Side-chain recognition between a minibinder and CLH_1126

The target was the UPF0297 protein CLH_1126 of Clostridium botulinum: MSKNIEHTMQFDLNKTKEALTKAILTEVYDSLQQKGYNPINQLVGYLISGDPTYITNYNGARALVRKLERDEILEEVIKSYLEIK

The starting design was a minibinder of 76 residues: PSIEEKLKEIKKLIEEIVKRLEEKGGKKEARKLAKKLYDLAIELVKEYPDISEELKKTLKQIIRFAKIIIEEIKNQ

Modelled complex:
């Protein structure tokens, strides 16, 4: 695979992986919002504490966050915010 | 198909998965696409040992997210 093609494909793949992470987190966000929580407050509490009870059971959101790696989530959020690839 | 074609297919699958997750009632199709994504990404990691460590790491993260979608994203 040529160097230029690999570099372009790595960039594209990073962007799509970021989008996938965002879509998964959005599912959790929507569940929290539908249950009447402030979703940001609950997600921040979860990320800081590791305590999944911040996340509603509704729509399976708690089971979903139990399967996510918090360090992987934080890495993607920080990279996205700082626009780092 | 070449590795380049397979990586383009991975990109396409992820884009469609994201679209389906945003659609009302799209979770069933998103899981179906995630099964395809999982299989293809596993194939790339196993069959192309010469890919860069950065690309391999990215593919492994994609495999993890595909598995989460298959197992944890439920129908409405």
């Amino acid at each position: 695979m040529s160097k230029n093609i690999e570099h372009t494909m790595q960039f594209d793949l990073n962007k799509t992986k970021e989008a996938l992470t965002k879509a998964i987190l959005t599912e959790v966000y929507d569940s929290l919002q539908q249950k009447g929580y402030n979703p940001i407050n609950q997600l921040v509490g979860y990320l800081i504490s590791g305590d999944p009870t911040y996340i509603t059971n509704y729509n399976g959101a708690r089971a979903l966050v139990r399967k996510l790696e918090r360090d992987e989530i934080l890495e993607e959020v920080i990279k996205s915010y700082l626009e780092i690839k | 198909p070449s590795i380049e074609e397979k990586l383009k297919e991975i990109k396409k699958l992820i884009e469609e998965i994201v679209k389906r997750l945003e659609e009302k009632g799209g979770k069933k199709e998103a899981r179906k696409l995630a099964k395809k994504l999982y299989d293809l990404a596993i194939e790339l990691v196993k069959e192309y040992p010469d890919i860069s460590e950065e690309l391999k790491k990215t593919l492994k993260q994609i495999i993890r997210f595909a598995k989460i979608i298959i197992e944890e994203i439920k129908n409405q």

Every structure and every effect on binding described here came from computation, and none was measured.

The site was largely helical. Binder helix 1 ran along the target from M1 to A23, over the nonpolar side chains of M9, L13 and L20. Binder helix 3 crossed a polar patch at target Q10, N14 and K17, covered target L20, I24, L64 and L68, and formed salt bridges with target K67 and E72. Helix 2 added a salt bridge to target E27. Each set of substitutions was made in the current lead, the best binder up to that point, beginning with the starting design.

1. E54H replaced a helix 3 glutamate that rested against target Q10. Computed binding went down, and the substitution was dropped. Histidine still lay against Q10, so the contacts offered no clear explanation for the loss.

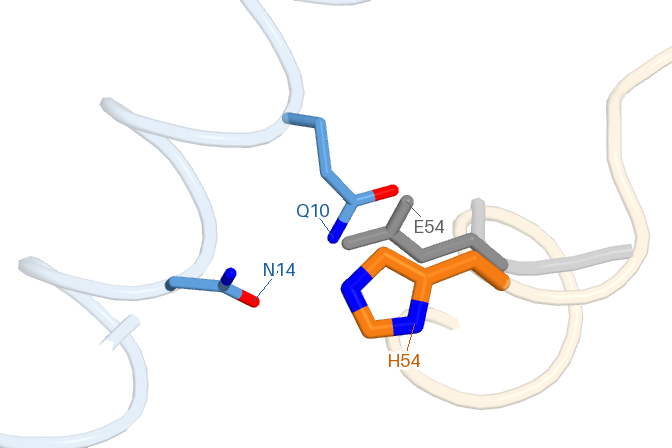
Binder substitution E54H is shown beside target Q10 and N14, with the old side chain in gray, the new one in orange and target residues in blue. Only one of the repeated predictions is pictured each time, with dashes for its possible hydrogen bonds; a bond that most other predictions lack is treated as absent in the text.

2. E54V, T58F and Q61V made a polar stretch of helix 3 nonpolar. E54 had touched target Q10, T58 had hydrogen-bonded to target Q10 and N14, and Q61 to target K17. Computed binding fell, leaving the current lead in place. The model could not position this binder reliably. None of the new side chains can form those hydrogen bonds, a plausible cause that could not be traced to any one substitution.

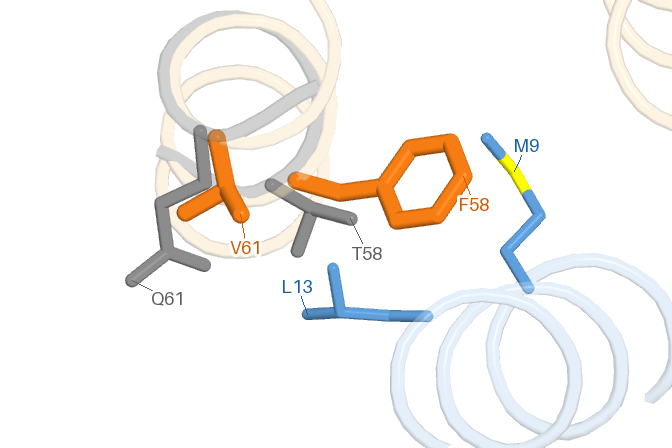
T58F and Q61V are shown with target M9 and L13, with the old binder superimposed on the new pose.

3. K27R exchanged the helix 2 lysine that paired with target E27. Computed binding was essentially unchanged, and the lysine stayed. Arginine formed the same salt bridge, which suggested that either positive side chain could serve.

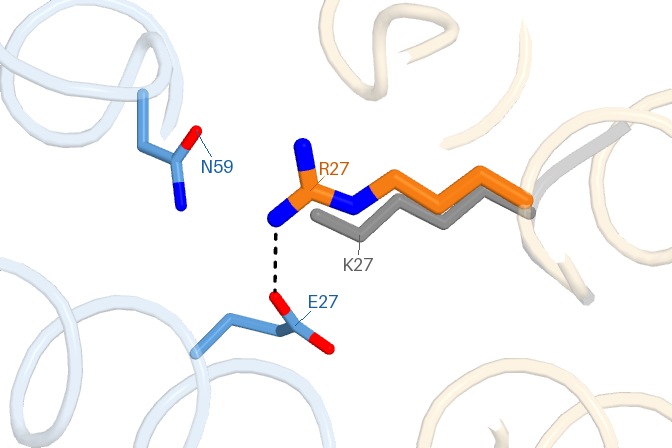
K27R is shown with target E27 and N59.

4. This design combined I14N, I62S and R64L. I14, in helix 1, had lain against target T16 and L20, while in helix 3 I62 had touched target K17 and R64 had paired with target E72. Computed binding held about level, and the design was set aside. In a shifted pose, asparagine hydrogen-bonded to target T16 and the backbone of D12, serine grazed target L13, and leucine found no lasting partner. The new hydrogen bonds may have offset the lost packing and salt bridge.

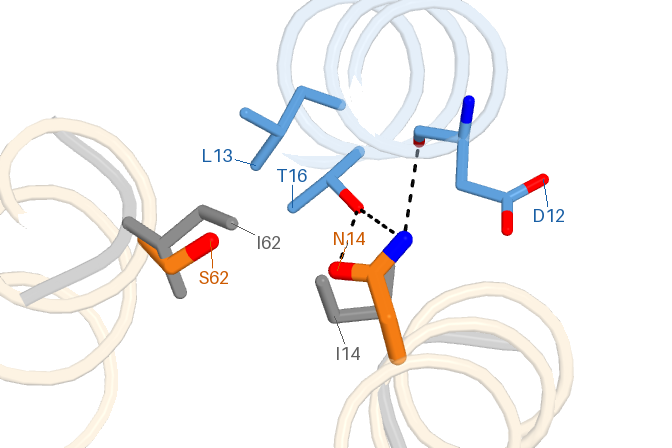
I14N and I62S appear with target D12, L13 and T16, with the old binder overlaid on the new pose.

5. K11L, Q61V and R64K came together. K11, in helix 1, had formed a salt bridge with target D12 and touched T16. Q61 had hydrogen-bonded to target K17, and R64 had paired with target E72. The combination lowered computed binding and was not kept. Leucine settled against target M9, D12 and L13, and lysine preserved the bridge to target E72, but valine met K17 without a hydrogen bond. Binder L55 also lost its backbone hydrogen bond to target Q10, so weaker polar anchoring of helix 3 was a possible cause.

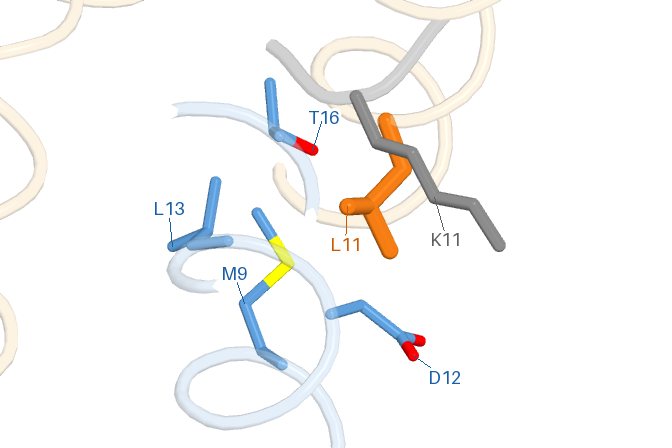
K11L is shown among target M9, D12, L13 and T16.

6. L7E, T58F and F65I altered both main contact helices. L7 had touched target M1 and M9, T58 had hydrogen-bonded to target Q10 and N14, and F65 had spread over target K17, L20, T21, I24 and L68. Computed binding went down, and the current lead stood. The binder shifted, placing glutamate against target M1, I5 and M9, phenylalanine against M9, Q10 and L13, and isoleucine against K17 and L20. A charge in nonpolar surroundings and the loss of the threonine hydroxyl could each have contributed.

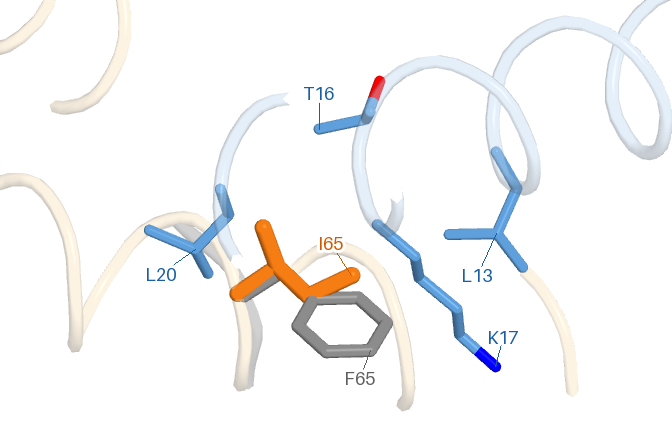
F65I is shown with target L13, T16, K17 and L20, with the old binder aligned to the new pose.

7. I14L, K27S and F65I changed, respectively, the residue against target T16 and L20, the partner of target E27, and the ring over the patch around target L20 and I24. There was little change in computed binding, and none was adopted. Leucine touched only T16, serine had no persistent contact, and isoleucine reached only target K17 and L20. Binder I17 and L21 gained contacts with target L20 and A23, perhaps in compensation. Neither the ring nor the salt bridge appeared indispensable.

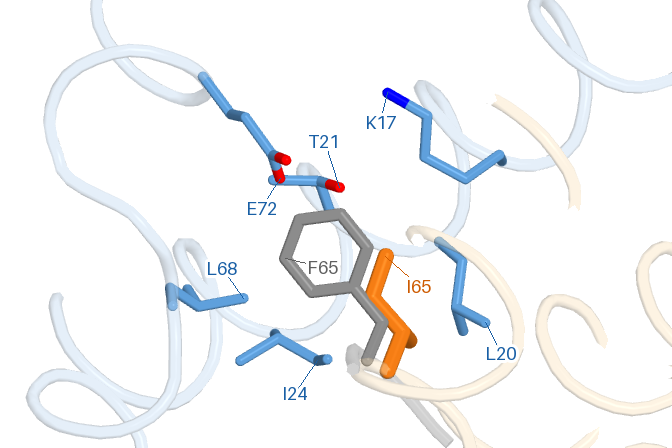
F65I appears with target K17, L20, T21, I24, L68 and E72.

8. K8Y put an aromatic ring in place of a helix 1 lysine that leaned on target M9. Computed binding stayed about where it was, and K8 remained. Tyrosine only brushed M9, so its ring apparently found little to cover.

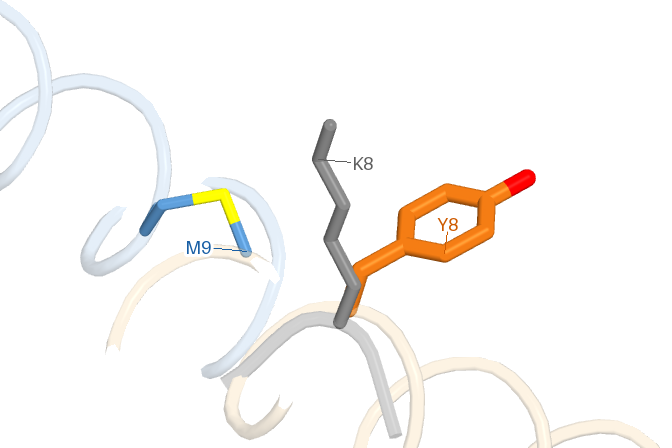
K8Y is shown beside target M9.

9. K11Q removed the charge from the residue that paired with target D12 and touched T16. Computed binding went up, and this design became the current lead. Glutamine lay against both residues without the salt bridge. The contacts did not explain the gain, although an exposed ion pair often contributes little, and a neutral amide may cost less to withdraw from water.

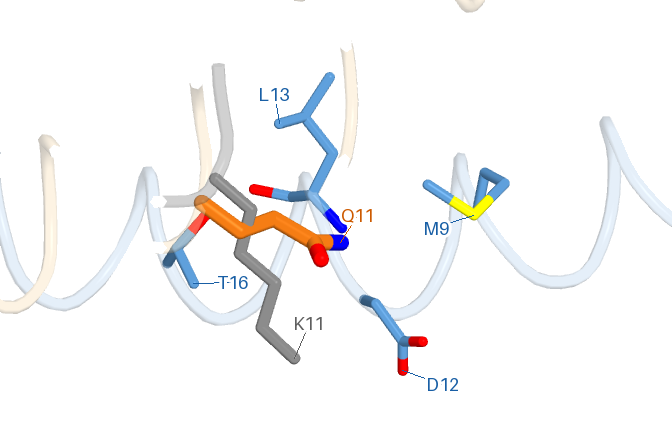
K11Q is shown among target M9, D12, L13 and T16.

10. K27R, now alongside binder Q11, replaced the lysine paired with target E27. Computed binding hardly moved, and the substitution was not retained. Arginine kept the bridge and added a hydrogen bond to target N59, but that bond may have been worth little, or been balanced by contacts lost elsewhere.

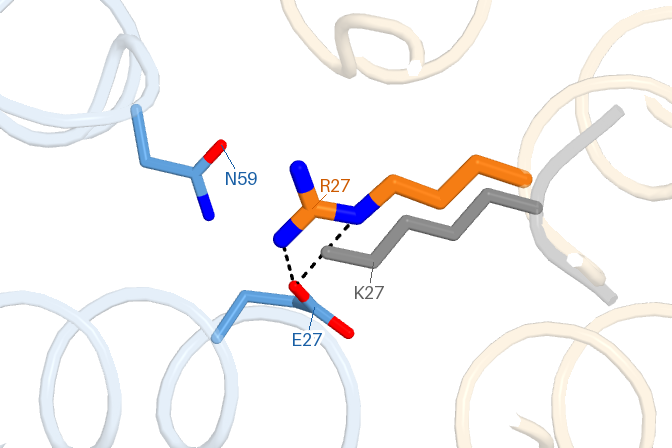
K27R appears beside target E27 and N59.

11. I14N, S52T and I68W were made together. I14 had touched target T16 and L20, the loop residue S52 had hydrogen-bonded to target E6 through both backbone and side chain, and I68, in helix 3, had rested on target L64, K67 and L68. Computed binding dropped sharply, and the design was discarded. In the altered pose, asparagine hydrogen-bonded to T16, threonine scarcely reached E6, and tryptophan lay on target L20 and L68. Since I14N had been tolerated in design 4, albeit with different partners, the lost loop bonds and the bulky tryptophan were the likelier causes.

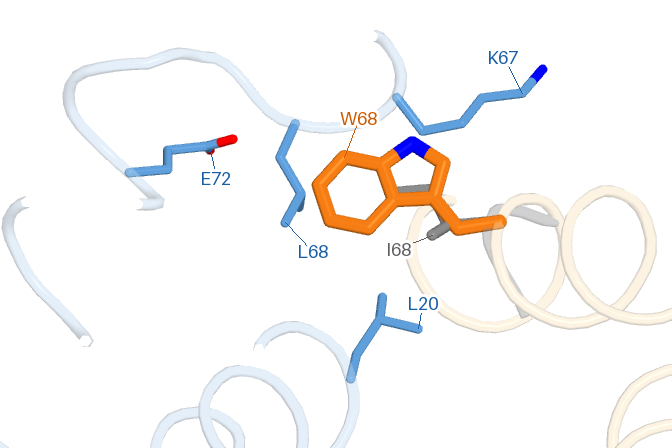
I68W is shown with target L20, K67, L68 and E72, with the old binder superimposed on the new pose.

12. This design joined I3A, K27R and F65L. I3, early in helix 1, had touched target M1, K27 had paired with target E27, and F65 had covered the patch around target L20 and I24. A large rise in computed binding carried all three into the current lead. Alanine grazed target M9, arginine engaged target E27 and N59, and leucine sat on target K17, L20 and I24. Binder L7, I17 and I73 gained contacts with target L13, L20 and L64, respectively. K27R alone had been neutral, so the smaller side chains may have let the helices seat better, but neither was tested separately.

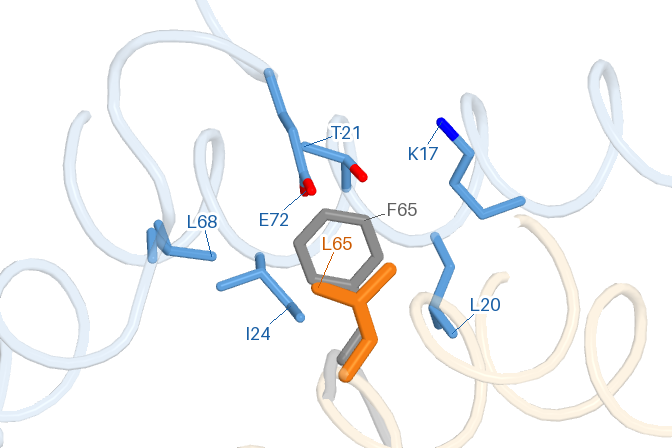
F65L is shown with target K17, L20, T21, I24, L68 and E72.

13. V18H, T58I and L65V followed. V18, in helix 1, had touched target A19, L20 and A23, T58 had hydrogen-bonded to target Q10, and L65 had rested on target K17, L20 and I24. Computed binding went down steeply, and the current lead was kept. Histidine retained only A19 and valine only L20, while isoleucine met target Q10, L13 and N14 without hydrogen bonding. The backbone bond from binder L55 to target Q10 also disappeared. Thinner nonpolar packing and the loss of the Q10 bonds probably acted together.

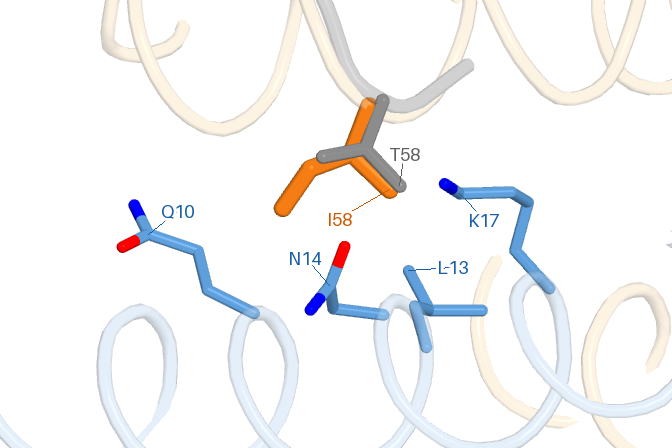
T58I appears with target Q10, L13, N14 and K17.

14. I62E, R64K and I68E all fell in helix 3, where I62 had lain against target L13 and K17, R64 had paired with target E72, and I68 had touched target K67. Computed binding fell far below that of the current lead, and the set was rejected. No dependable pose emerged from which to read contacts. Despite the nearby target lysines, the isoleucine positions may have needed nonpolar bulk, since partly burying a carboxylate is costly.

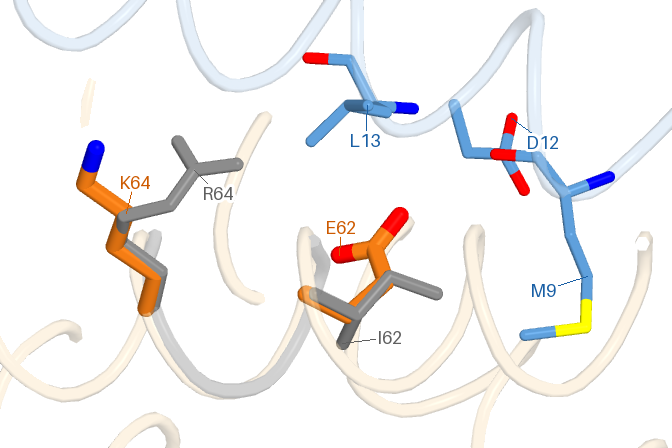
I62E and R64K are shown with target M9, D12 and L13, with the old binder overlaid on the new pose.

15. I14V trimmed one carbon from the side chain against target T16 and L20. Computed binding rose, and the substitution was kept. Valine held both contacts, while binder L37 reached target L20 and binder L55 reached target M9 and L13, at the expense of some helix 1 contacts. A smaller, still nonpolar side chain may have allowed the other helices to approach more closely.

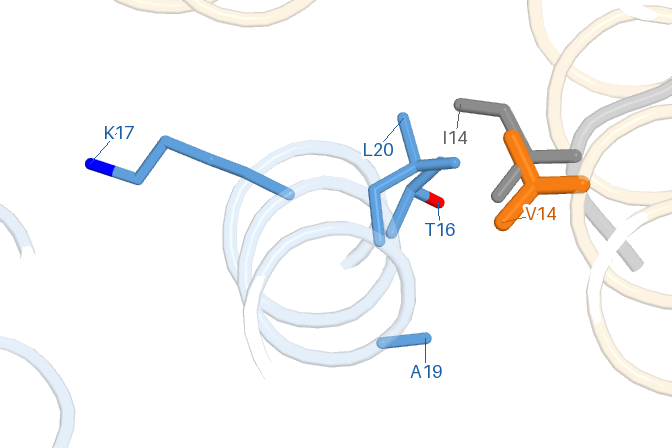
I14V is shown with target T16, K17, A19 and L20.

The best binder was design 15, whose substitutions I3A, K11Q, I14V, K27R and F65L put its computed binding far above that of the starting design: PSAEEKLKEIQKLVEEIVKRLEEKGGRKEARKLAKKLYDLAIELVKEYPDISEELKKTLKQIIRLAKIIIEEIKNQ

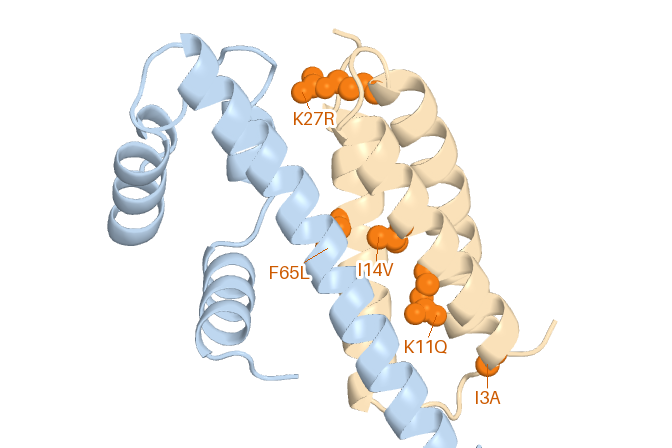
The final complex is shown with the target in pale blue, the binder in pale orange and the side chains that differ from the start as orange spheres.

Taken together, the predictions favored modestly sized aliphatic side chains along the target's nonpolar stripe of M9, L13, A19, L20 and I24. Binder L7, V14, V18, L37, L55, L59, I62, L65 and I69 covered it, and binder I68 and I73 extended the packing to target L64, K67 and L68. Valine was individually preferred to isoleucine at position 14, whereas A3 and L65 were supported only as part of a combination.

The favored designs also kept hydrogen bonds from binder S52 to target E6, from T58 and the L55 backbone to target Q10, and from Q61 to target K17. Binder R27 paired with target E27, R64 with target E72, and binder E71 and E72 with target K67. Not every salt bridge was valuable, however: neutral glutamine was preferred to lysine at position 11.

The predictions argued against histidine at binder position 54. On the weaker evidence of combined substitutions, they also discouraged nonpolar residues at 58 and 61, glutamate at 7, 62 or 68, tryptophan at 68, threonine at 52, histidine at 18, and a side chain as short as valine at 65.